Interviewer: What is the target, and where does the binder sit on it?

Designer: It is eL31, a protein of the large ribosomal subunit. The binder is a nanobody, modelled against the strand running from I17 to T21, its neighbours S80, K82 and I84, R62 on a helix, and loop residues such as E12, N95 and K96. The site mixes greasy isoleucines with both charges. Structures and binding outcomes alike are computed here, not measured, so real binding remains unknown.

Interviewer: Here are the sequences, with residues counted straight along each chain rather than by an antibody scheme.
Target: MPENNQKVEPKEEEVKIRELTINIRDKVLKAPLNRRAKKAIKSLRETIERIIKGKKVKISARLNEFVWSRGIKKPPTKISVKIIEKENEAYVDINK
Starting nanobody, the first parent: QVQLQESGGGLVQAGGSLRLSCAASAAIFRRSIIGWYRQAPGKERAAAAAAFRSGSTWAADSVKGRFTISRDNAKNTVYLQMNSLKPEDTAVYYCAAQSSSGGEFRYWGQGTQVTVSS

In silico complex, binder last:
Amino acid sequence: MPENNQKVEPKEEEVKIRELTINIRDKVLKAPLNRRAKKAIKSLRETIERIIKGKKVKISARLNEFVWSRGIKKPPTKISVKIIEKENEAYVDINK
Amino acid sequence: QVQLQESGGGLVQAGGSLRLSCAASAAIFRRSIIGWYRQAPGKERAAAAAAFRSGSTWAADSVKGRFTISRDNAKNTVYLQMNSLKPEDTAVYYCAAQSSSGGEFRYWGQGTQVTVSS
């Protein structure tokens, strides 16, 4: 083996699993209408980053598409998400 | 005092399939994220798949594409369909029910042994 066995762990991962409903209405309503979907993604990411402090947040393509699905001016502002928290990152997807 | 009951484990040859079942009381089922964990010899217990109350699911990368978790609300039961089994999948598989907040697992099943021979 080119690397010793202490560096290569089995593929089993320690993860923390939770679901949350995140309300970003107040933050979204502060943005101009033409920027509200972008503000929604930013606010969602920031809220989740605060909860899982110290880990990179990856928002799924499905969740991103959901936020943009109602157009730029009327994004959803109360969003149910599932969060899969790994050692160095957290994956966030729509919980539907 | 059994609140979760696993079944469906056994011995199977590599490449085979098994279906695990986890039956829960209606009260526990309705309020829980229900997941399957496994513990291989000499290893820590690790999450393999989870079924959320919404019907959404998750599977660990090590089993993604081979294991499918499903949730039958009428029977208060969660299933783990395990296909293309490998010797590395040999473990005790535990069902667990946890509150939505991602806090503490409240209830664990007794575990069911899955052994995959080469």

Interviewer: Begin with F52S+S100T. In the parent, CDR2's F52 lies against target I17, E19 and K82, while CDR3's S100 hydrogen-bonds target E19. Is the mutant predicted to show enhanced affinity?

Designer: No, greatly diminished affinity is predicted, so the parent stays. The model settles on no dependable complex, leaving no new contacts to read. Losing the large aromatic side chain at 52 may matter, but the two replacements can't be separated.

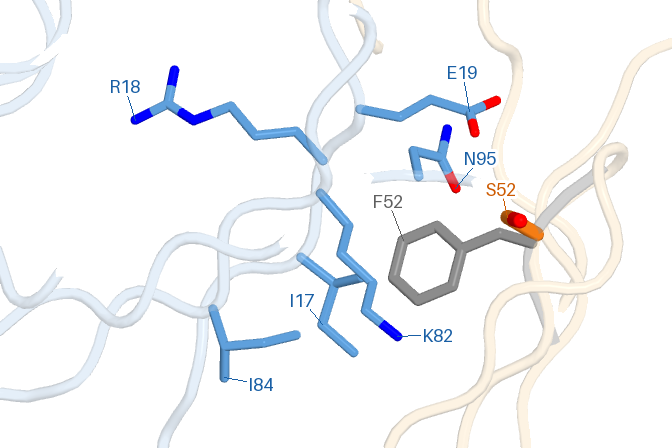
F52S, with the mutant laid onto the parent's pose near target I17, E19 and K82; the old side chain is gray, the new one orange and the target's residues blue. The close-ups each come from a single predicted structure, whose polar contacts are dashed; the text counts only contacts that most of the models share.

Interviewer: Next, S54A+S56T+S100F. In CDR2, S54 hydrogen-bonds target N95 and S56 hydrogen-bonds target K82; S100 again meets E19. Should I expect a boost?

Designer: No, expect a steep decline, by prediction. The parent is kept. Again there is no trustworthy pose. Phenylalanine is far bulkier than the serine it replaces beside E19, which may be hard to accommodate, though any of the three could contribute.

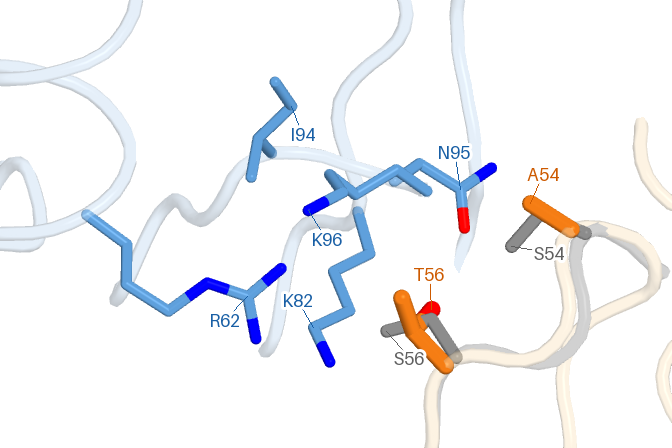
S54A and S56T, laid onto the parent's pose near target K82, N95 and K96.

Interviewer: Then A50G+R53K+S56N, all in CDR2. A50 touches target I17, R53 forms a salt bridge with E19, and S56 bonds K82. Would this mutant be preferred for engaging the target?

Designer: No, the parent is predicted to bind much better and remains in place. The mutant's placement on the target is unreliable. R53K even keeps the positive charge, so the contacts don't explain the result.

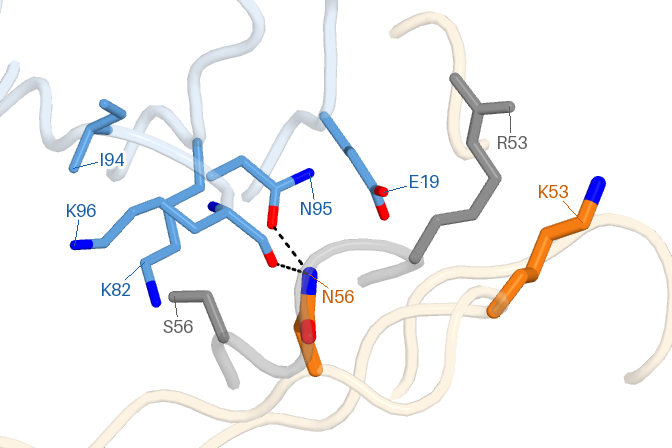
S56N and R53K, near target E19, K82, N95 and K96.

Interviewer: Now a single replacement in CDR3, Q98N. The Q98 side chain hydrogen-bonds the backbone of target I17. What's the predicted binding outcome?

Designer: An improvement, and Q98N becomes the parent. N98 keeps that hydrogen bond. Nearby, R53 now also packs against E19 and F105 against I17, while S100 loses its E19 contacts. Perhaps the shorter side chain lets the loop settle closer to I17.

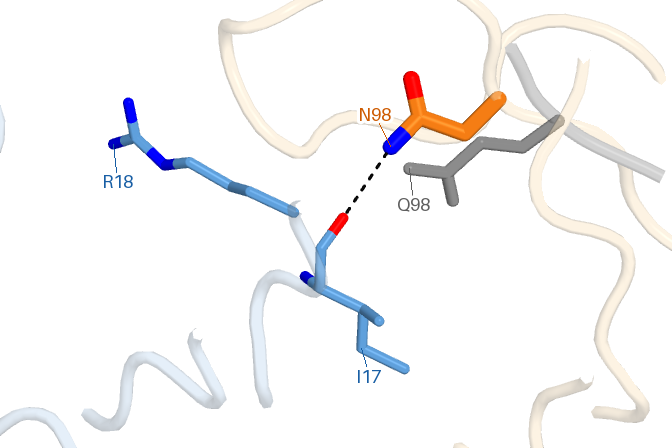
Q98N, near target I17 and R18.

Interviewer: From that parent, take G102S+G103T+F105Y. G102 only grazes target K16 and R18, G103 pairs backbone to backbone with I17, and F105 packs on I17. Is binding predicted to weaken or strengthen?

Designer: It weakens, so the parent stands. T103 rests on K16 and R18 but loses the backbone pairing, S102 makes only marginal contact, and Y105 hardly reaches I17. S100 regains its backbone bond with E19. The poorer aromatic contact with I17 is one plausible cost, but three changes are mixed.

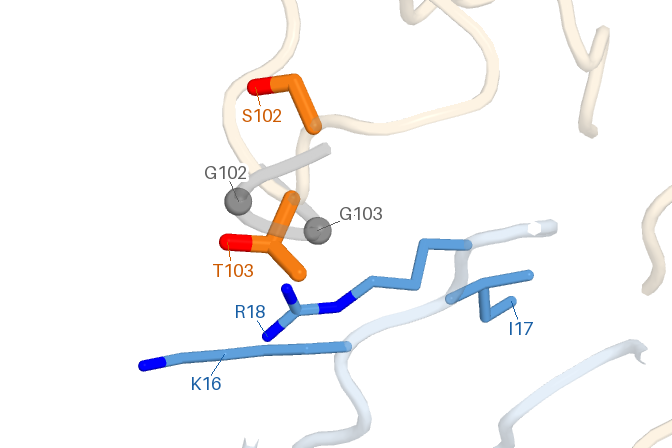
G103T and G102S, near target K16, I17 and R18.

Interviewer: R53T+S101G, then. R53 has a salt bridge, packing and a backbone hydrogen bond, all with target E19; S101's backbone bonds R18. Would this mutant hurt the predicted grip?

Designer: No, the prediction is a better grip, and both replacements carry forward. T53 gives up the salt bridge but keeps the packing and backbone bond, and its side chain now hydrogen-bonds E19. G101 only skims R18, E19 and L20. A small polar side chain seems enough for E19, though the credit is shared.

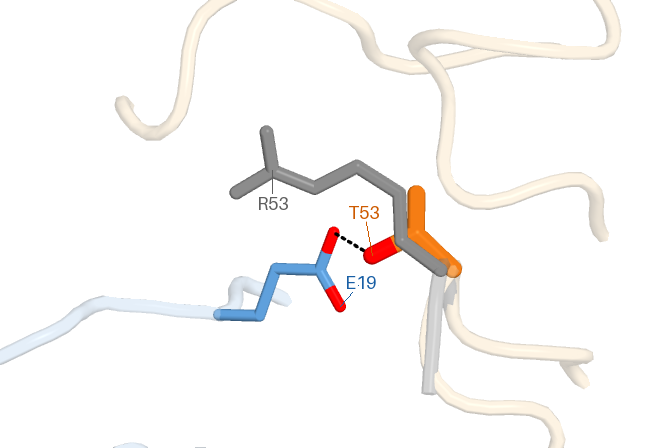
R53T, near target E19.

Interviewer: What about T53V+N98G+F105L? T53 bonds target E19, N98 bonds the I17 backbone, and F105 packs on I17. Does the prediction show enhanced affinity over the parent?

Designer: No, it is sharply diminished, and the parent holds. V53 keeps only its backbone bond to E19, while G98 and L105 have no lasting contact. S54 turns from N95 to E19, and S100 pairs with E19 again, without rescuing the design. Valine and glycine lack the side-chain hydrogen bonds they replace, a likely part of the loss.

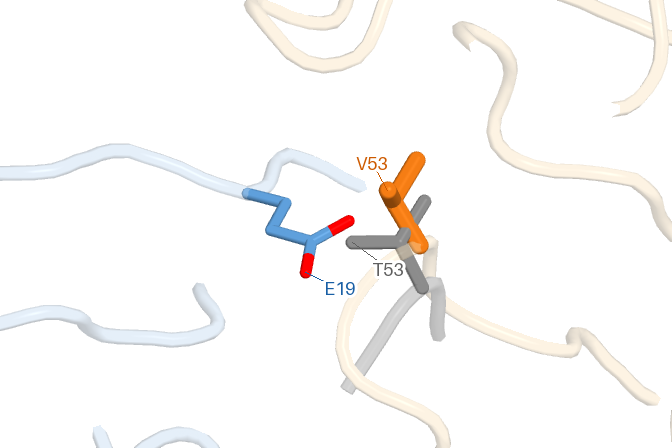
T53V, near target E19.

Interviewer: Consider S54R+S56R+G103T. S54 touches and hydrogen-bonds target N95, S56 bonds K82, and G103 only brushes K16, I17 and R18. Should I expect a boost?

Designer: Yes, a boost is predicted, and the mutant becomes the parent. R54 spreads over S80, N95 and K96. R56 covers R62, N95 and K96, and its side chain bonds the I94 backbone. T103 barely meets R18, while S100 bonds E19 again. The long arginines probably gain by reach, despite R56 sitting near the like-charged R62. The three effects aren't isolated.

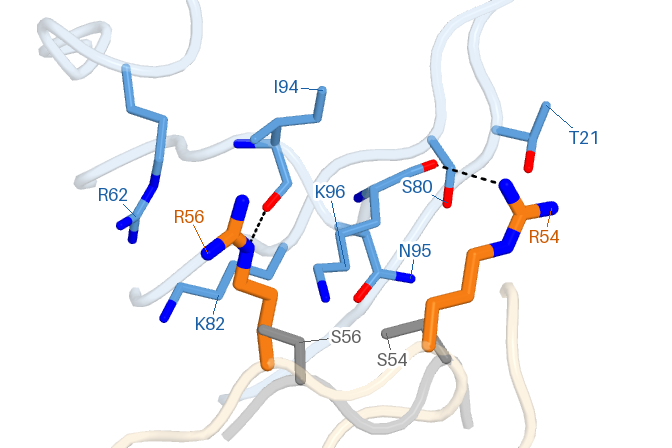
S56R and S54R, near target R62, S80, N95 and K96.

Interviewer: R56E+T57L+G101E reverses a charge. R56 has the contacts you just gave, T57's backbone bonds target K82, and G101 pairs backbone to backbone with E19. Is this mutant predicted to be preferred?

Designer: No, the parent is predicted to bind far better and is retained. E56 does form salt bridges with R62 and K82, but also sits near acidic D93. L57 keeps its backbone bond; E101 scarcely touches E19, and N98 and S100 lose their hydrogen bonds. Placing a second acid by E19 may be part of the trouble.

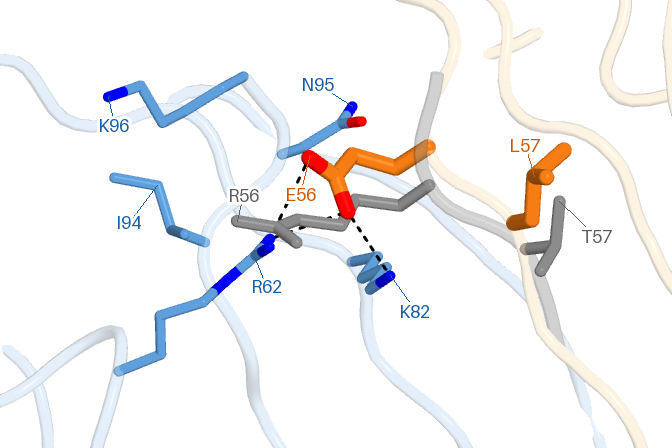
R56E and T57L, near target R62, K82, N95 and K96.

Interviewer: Turn to CDR1 with I33F. I33 packs against target I17, R18 and E19. What's the predicted outcome?

Designer: A large reduction; I33 stays in the parent. No credible pose emerges, so there are no new contacts to compare. The aromatic ring is bulkier than isoleucine and may not fit the space.

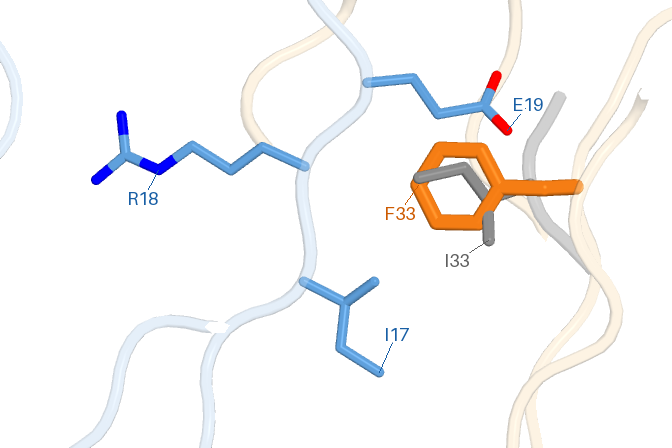
I33F, near target I17, R18 and E19.

Interviewer: And F52W, which swaps one aromatic for a larger one? F52 packs on target I17, E19 and K82. Is binding predicted to weaken or strengthen?

Designer: It weakens, though less drastically than with I33F, and the parent is unchanged. W52 actually adds contacts with I84 and N95 and a side-chain bond to the R18 backbone, while R56 reaches K82. The contact list doesn't explain the loss; extra bulk may carry a cost it doesn't show.

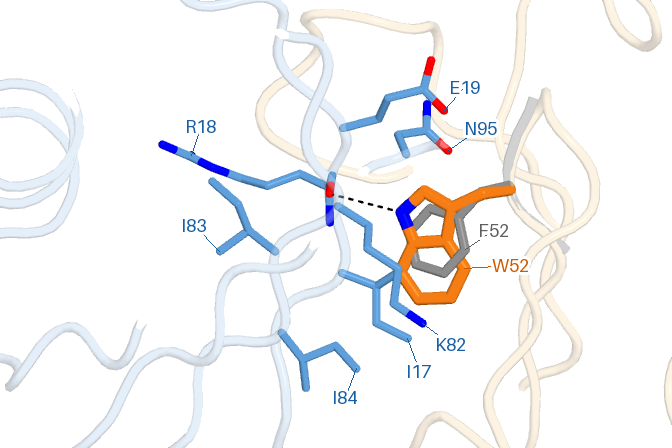
F52W, near target I17, R18, E19, K82, I84 and N95.

Interviewer: Back to position 33 with I33H, where the old side chain meets target I17, R18 and E19. Would it hurt the predicted grip?

Designer: Yes, severely, so isoleucine is kept. The complex can't be placed with confidence. Histidine is more polar than isoleucine, likely a poor exchange beside I17.

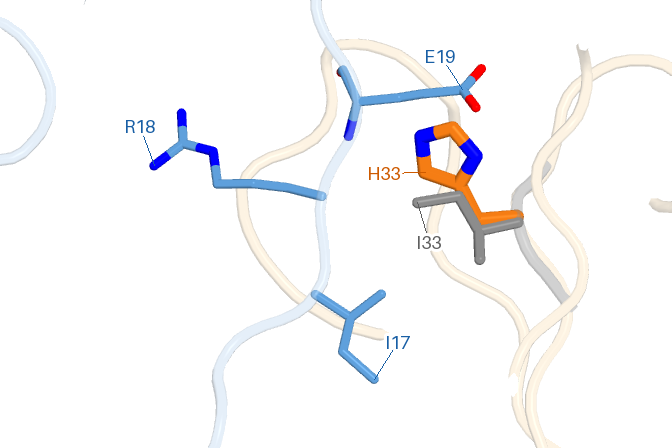
I33H, laid onto the parent's pose near target I17, R18 and E19.

Interviewer: Try F105E in CDR3. F105 packs on target I17. Does the mutant show enhanced predicted affinity?

Designer: No, affinity is predicted to drop heavily, and the parent remains. The whole pose shifts, leaving E105 without a stable partner. R56 loses R62 and the I94 backbone, bonding the K96 backbone instead, and T57 loses K82. A charged side chain is a poor substitute for an aromatic one against isoleucine, which probably contributes.

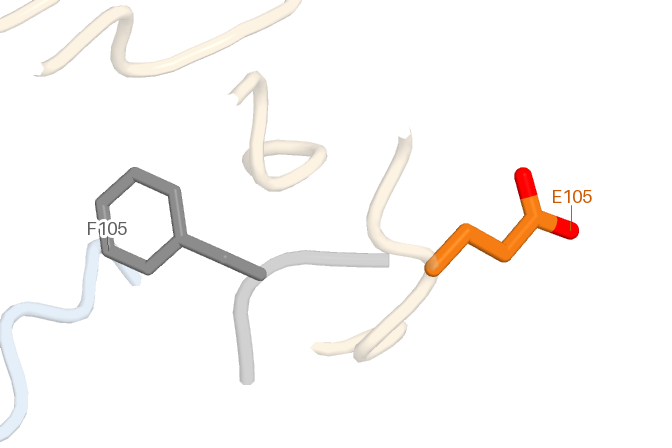
F105E, with the old binder laid onto the new pose; no target residue is close enough to be drawn.

Interviewer: N98M+G101K is next. N98 bonds target I17's backbone, and G101 pairs with E19's. Should I expect a boost?

Designer: No, expect a marked decline, by prediction; neither replacement is kept. M98 packs on R18, and K101 finds no firm contact. I33 and F105 both come away from I17, and S100 loses E19. New bonds from R56 to the K96 backbone and from D61 to K86 don't compensate. Methionine can't replace asparagine's hydrogen bond, a likely factor alongside G101K.

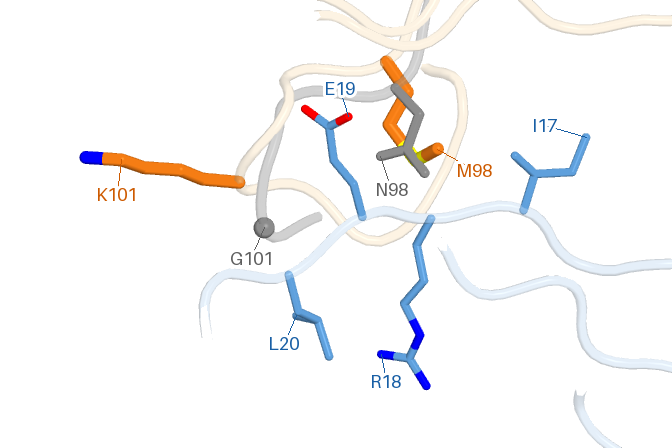
N98M and G101K, near target I17, R18, E19 and L20.

Interviewer: F52V makes that CDR2 position smaller. F52 still covers target I17, E19 and K82. Which would be preferred on prediction?

Designer: The parent, by a wide margin, so F52 remains. The mutant gives no pose worth interpreting. Valine is smaller and not aromatic, so it probably fills the site poorly.

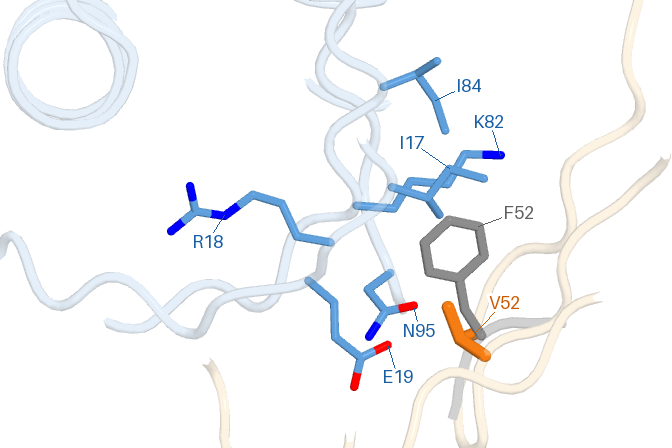
F52V, laid onto the parent's pose near target I17, E19 and K82.

Interviewer: I33M+F52Y+G101L changes three positions. I33 and F52 both pack on target I17 and E19, and G101 pairs with E19. What's the predicted outcome?

Designer: A major reduction, with the parent carried on. No reliable arrangement is found. Leucine is much bulkier than glycine beside E19 and may disturb that close approach, but the trio can't be untangled.

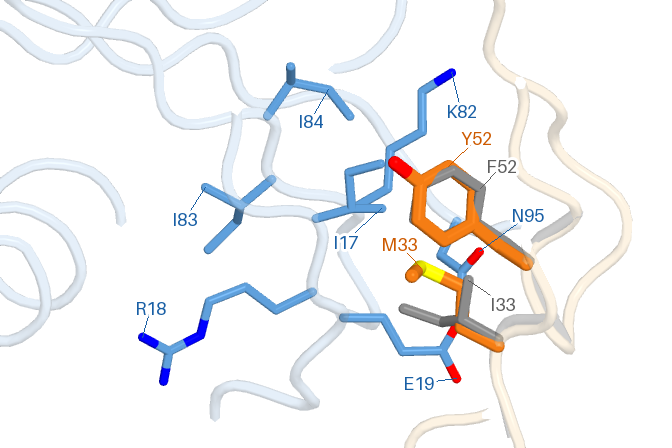
F52Y and I33M, laid onto the parent's pose near target I17, R18, E19 and K82.

Interviewer: F52I+R56L+N98S, then. F52 packs on target I17, E19 and K82; R56 reaches R62, N95, K96 and the I94 backbone; N98 bonds the I17 backbone. Does predicted binding weaken or strengthen?

Designer: It weakens greatly, and the parent stays put. With no dependable pose, the new contacts are unknown. Leucine can't make arginine's hydrogen bond, one possible loss among three.

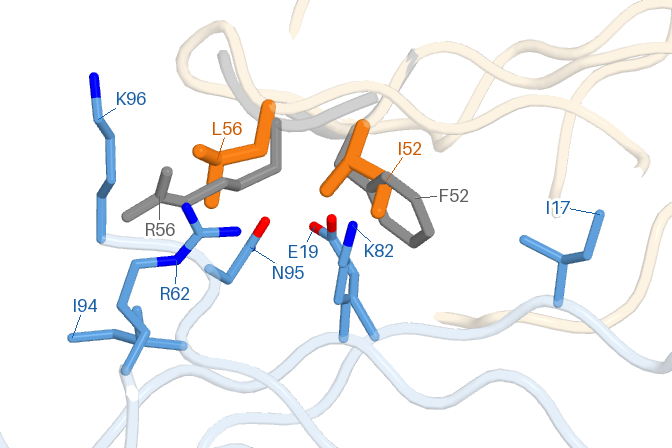
R56L and F52I, laid onto the parent's pose near target I17, E19, R62, N95 and K96.

Interviewer: How about I33P+R54E? I33 packs on target I17, R18 and E19, and R54 on S80, N95 and K96. Would the predicted grip suffer?

Designer: Yes, badly, so both old residues remain. P33 touches only E19. E54 gains a salt bridge with K82 and still meets N95 and K96, but R56, T57 and S100 each lose a hydrogen bond. Proline's smaller greasy surface may cost contact with I17; R54E could also contribute.

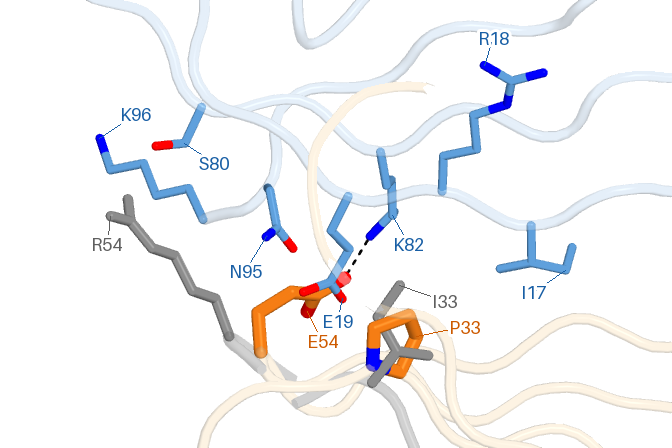
R54E and I33P, near target I17, E19, S80, K82, N95 and K96.

Interviewer: And R56K, which keeps the charge? R56 packs on target R62, N95 and K96 and bonds the I94 backbone. Is affinity predicted to be enhanced?

Designer: No, it is diminished, and arginine stays. K56 packs on K82 and K96, still near like-charged R62, but loses the I94 bond; T57 also loses its bond to K82. Positive charge alone seems insufficient, perhaps because lysine has fewer ways to hydrogen-bond.

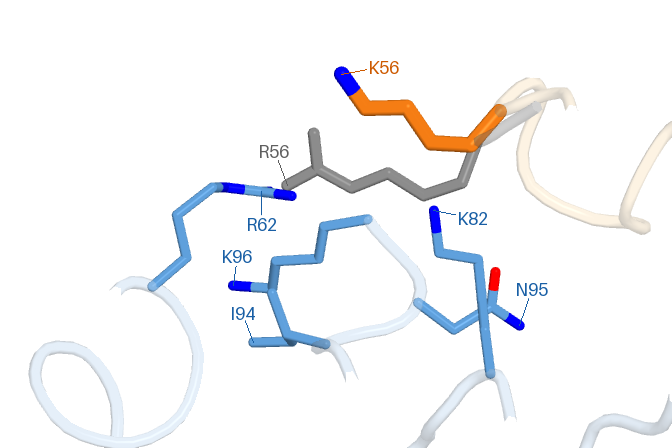
R56K, near target R62, K82, I94, N95 and K96.

Interviewer: Which design is best overall?

Designer: The parent that R56K fails to displace: the start plus R53T+S54R+S56R+Q98N+S101G+G103T. It is predicted to bind far better than the start, with a confidently modelled interface.
Best design: QVQLQESGGGLVQAGGSLRLSCAASAAIFRRSIIGWYRQAPGKERAAAAAAFTRGRTWAADSVKGRFTISRDNAKNTVYLQMNSLKPEDTAVYYCAANSSGGTEFRYWGQGTQVTVSS

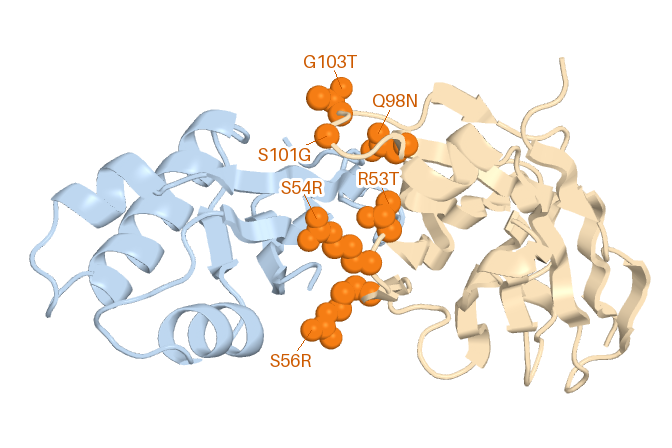
The whole complex, with the target pale blue, the binder pale orange and the side chains that differ from the start shown as orange spheres.

Interviewer: So what does this target want from a binder?

Designer: The predictions favor a greasy core over target I17, with isoleucine at 33 and phenylalanine at 52 and 105. At 33, phenylalanine and histidine each fail alone. At 52, valine fails badly alone and tryptophan more mildly. At 105, glutamate fails alone; tyrosine and leucine lose only in combinations.

Around that core, asparagine at 98 is favored for its bond to the I17 backbone, and it beats glutamine directly. A small polar threonine at 53 suits E19, though its gain arrives with S101G. Small residues at 100 and 101 also look suitable beside E19, since every bulkier replacement there loses, always in company.

Toward N95, K96 and the I94 backbone, long arginines at 54 and 56 are favored as a pair. Only at 56 is arginine tested alone against lysine, and it wins.

What to avoid is trading the greasy core for polar or poorly fitting side chains, or chasing salt bridges for their own sake: the glutamates at 54 and 56 gain them, yet their mutants are still predicted to bind far worse.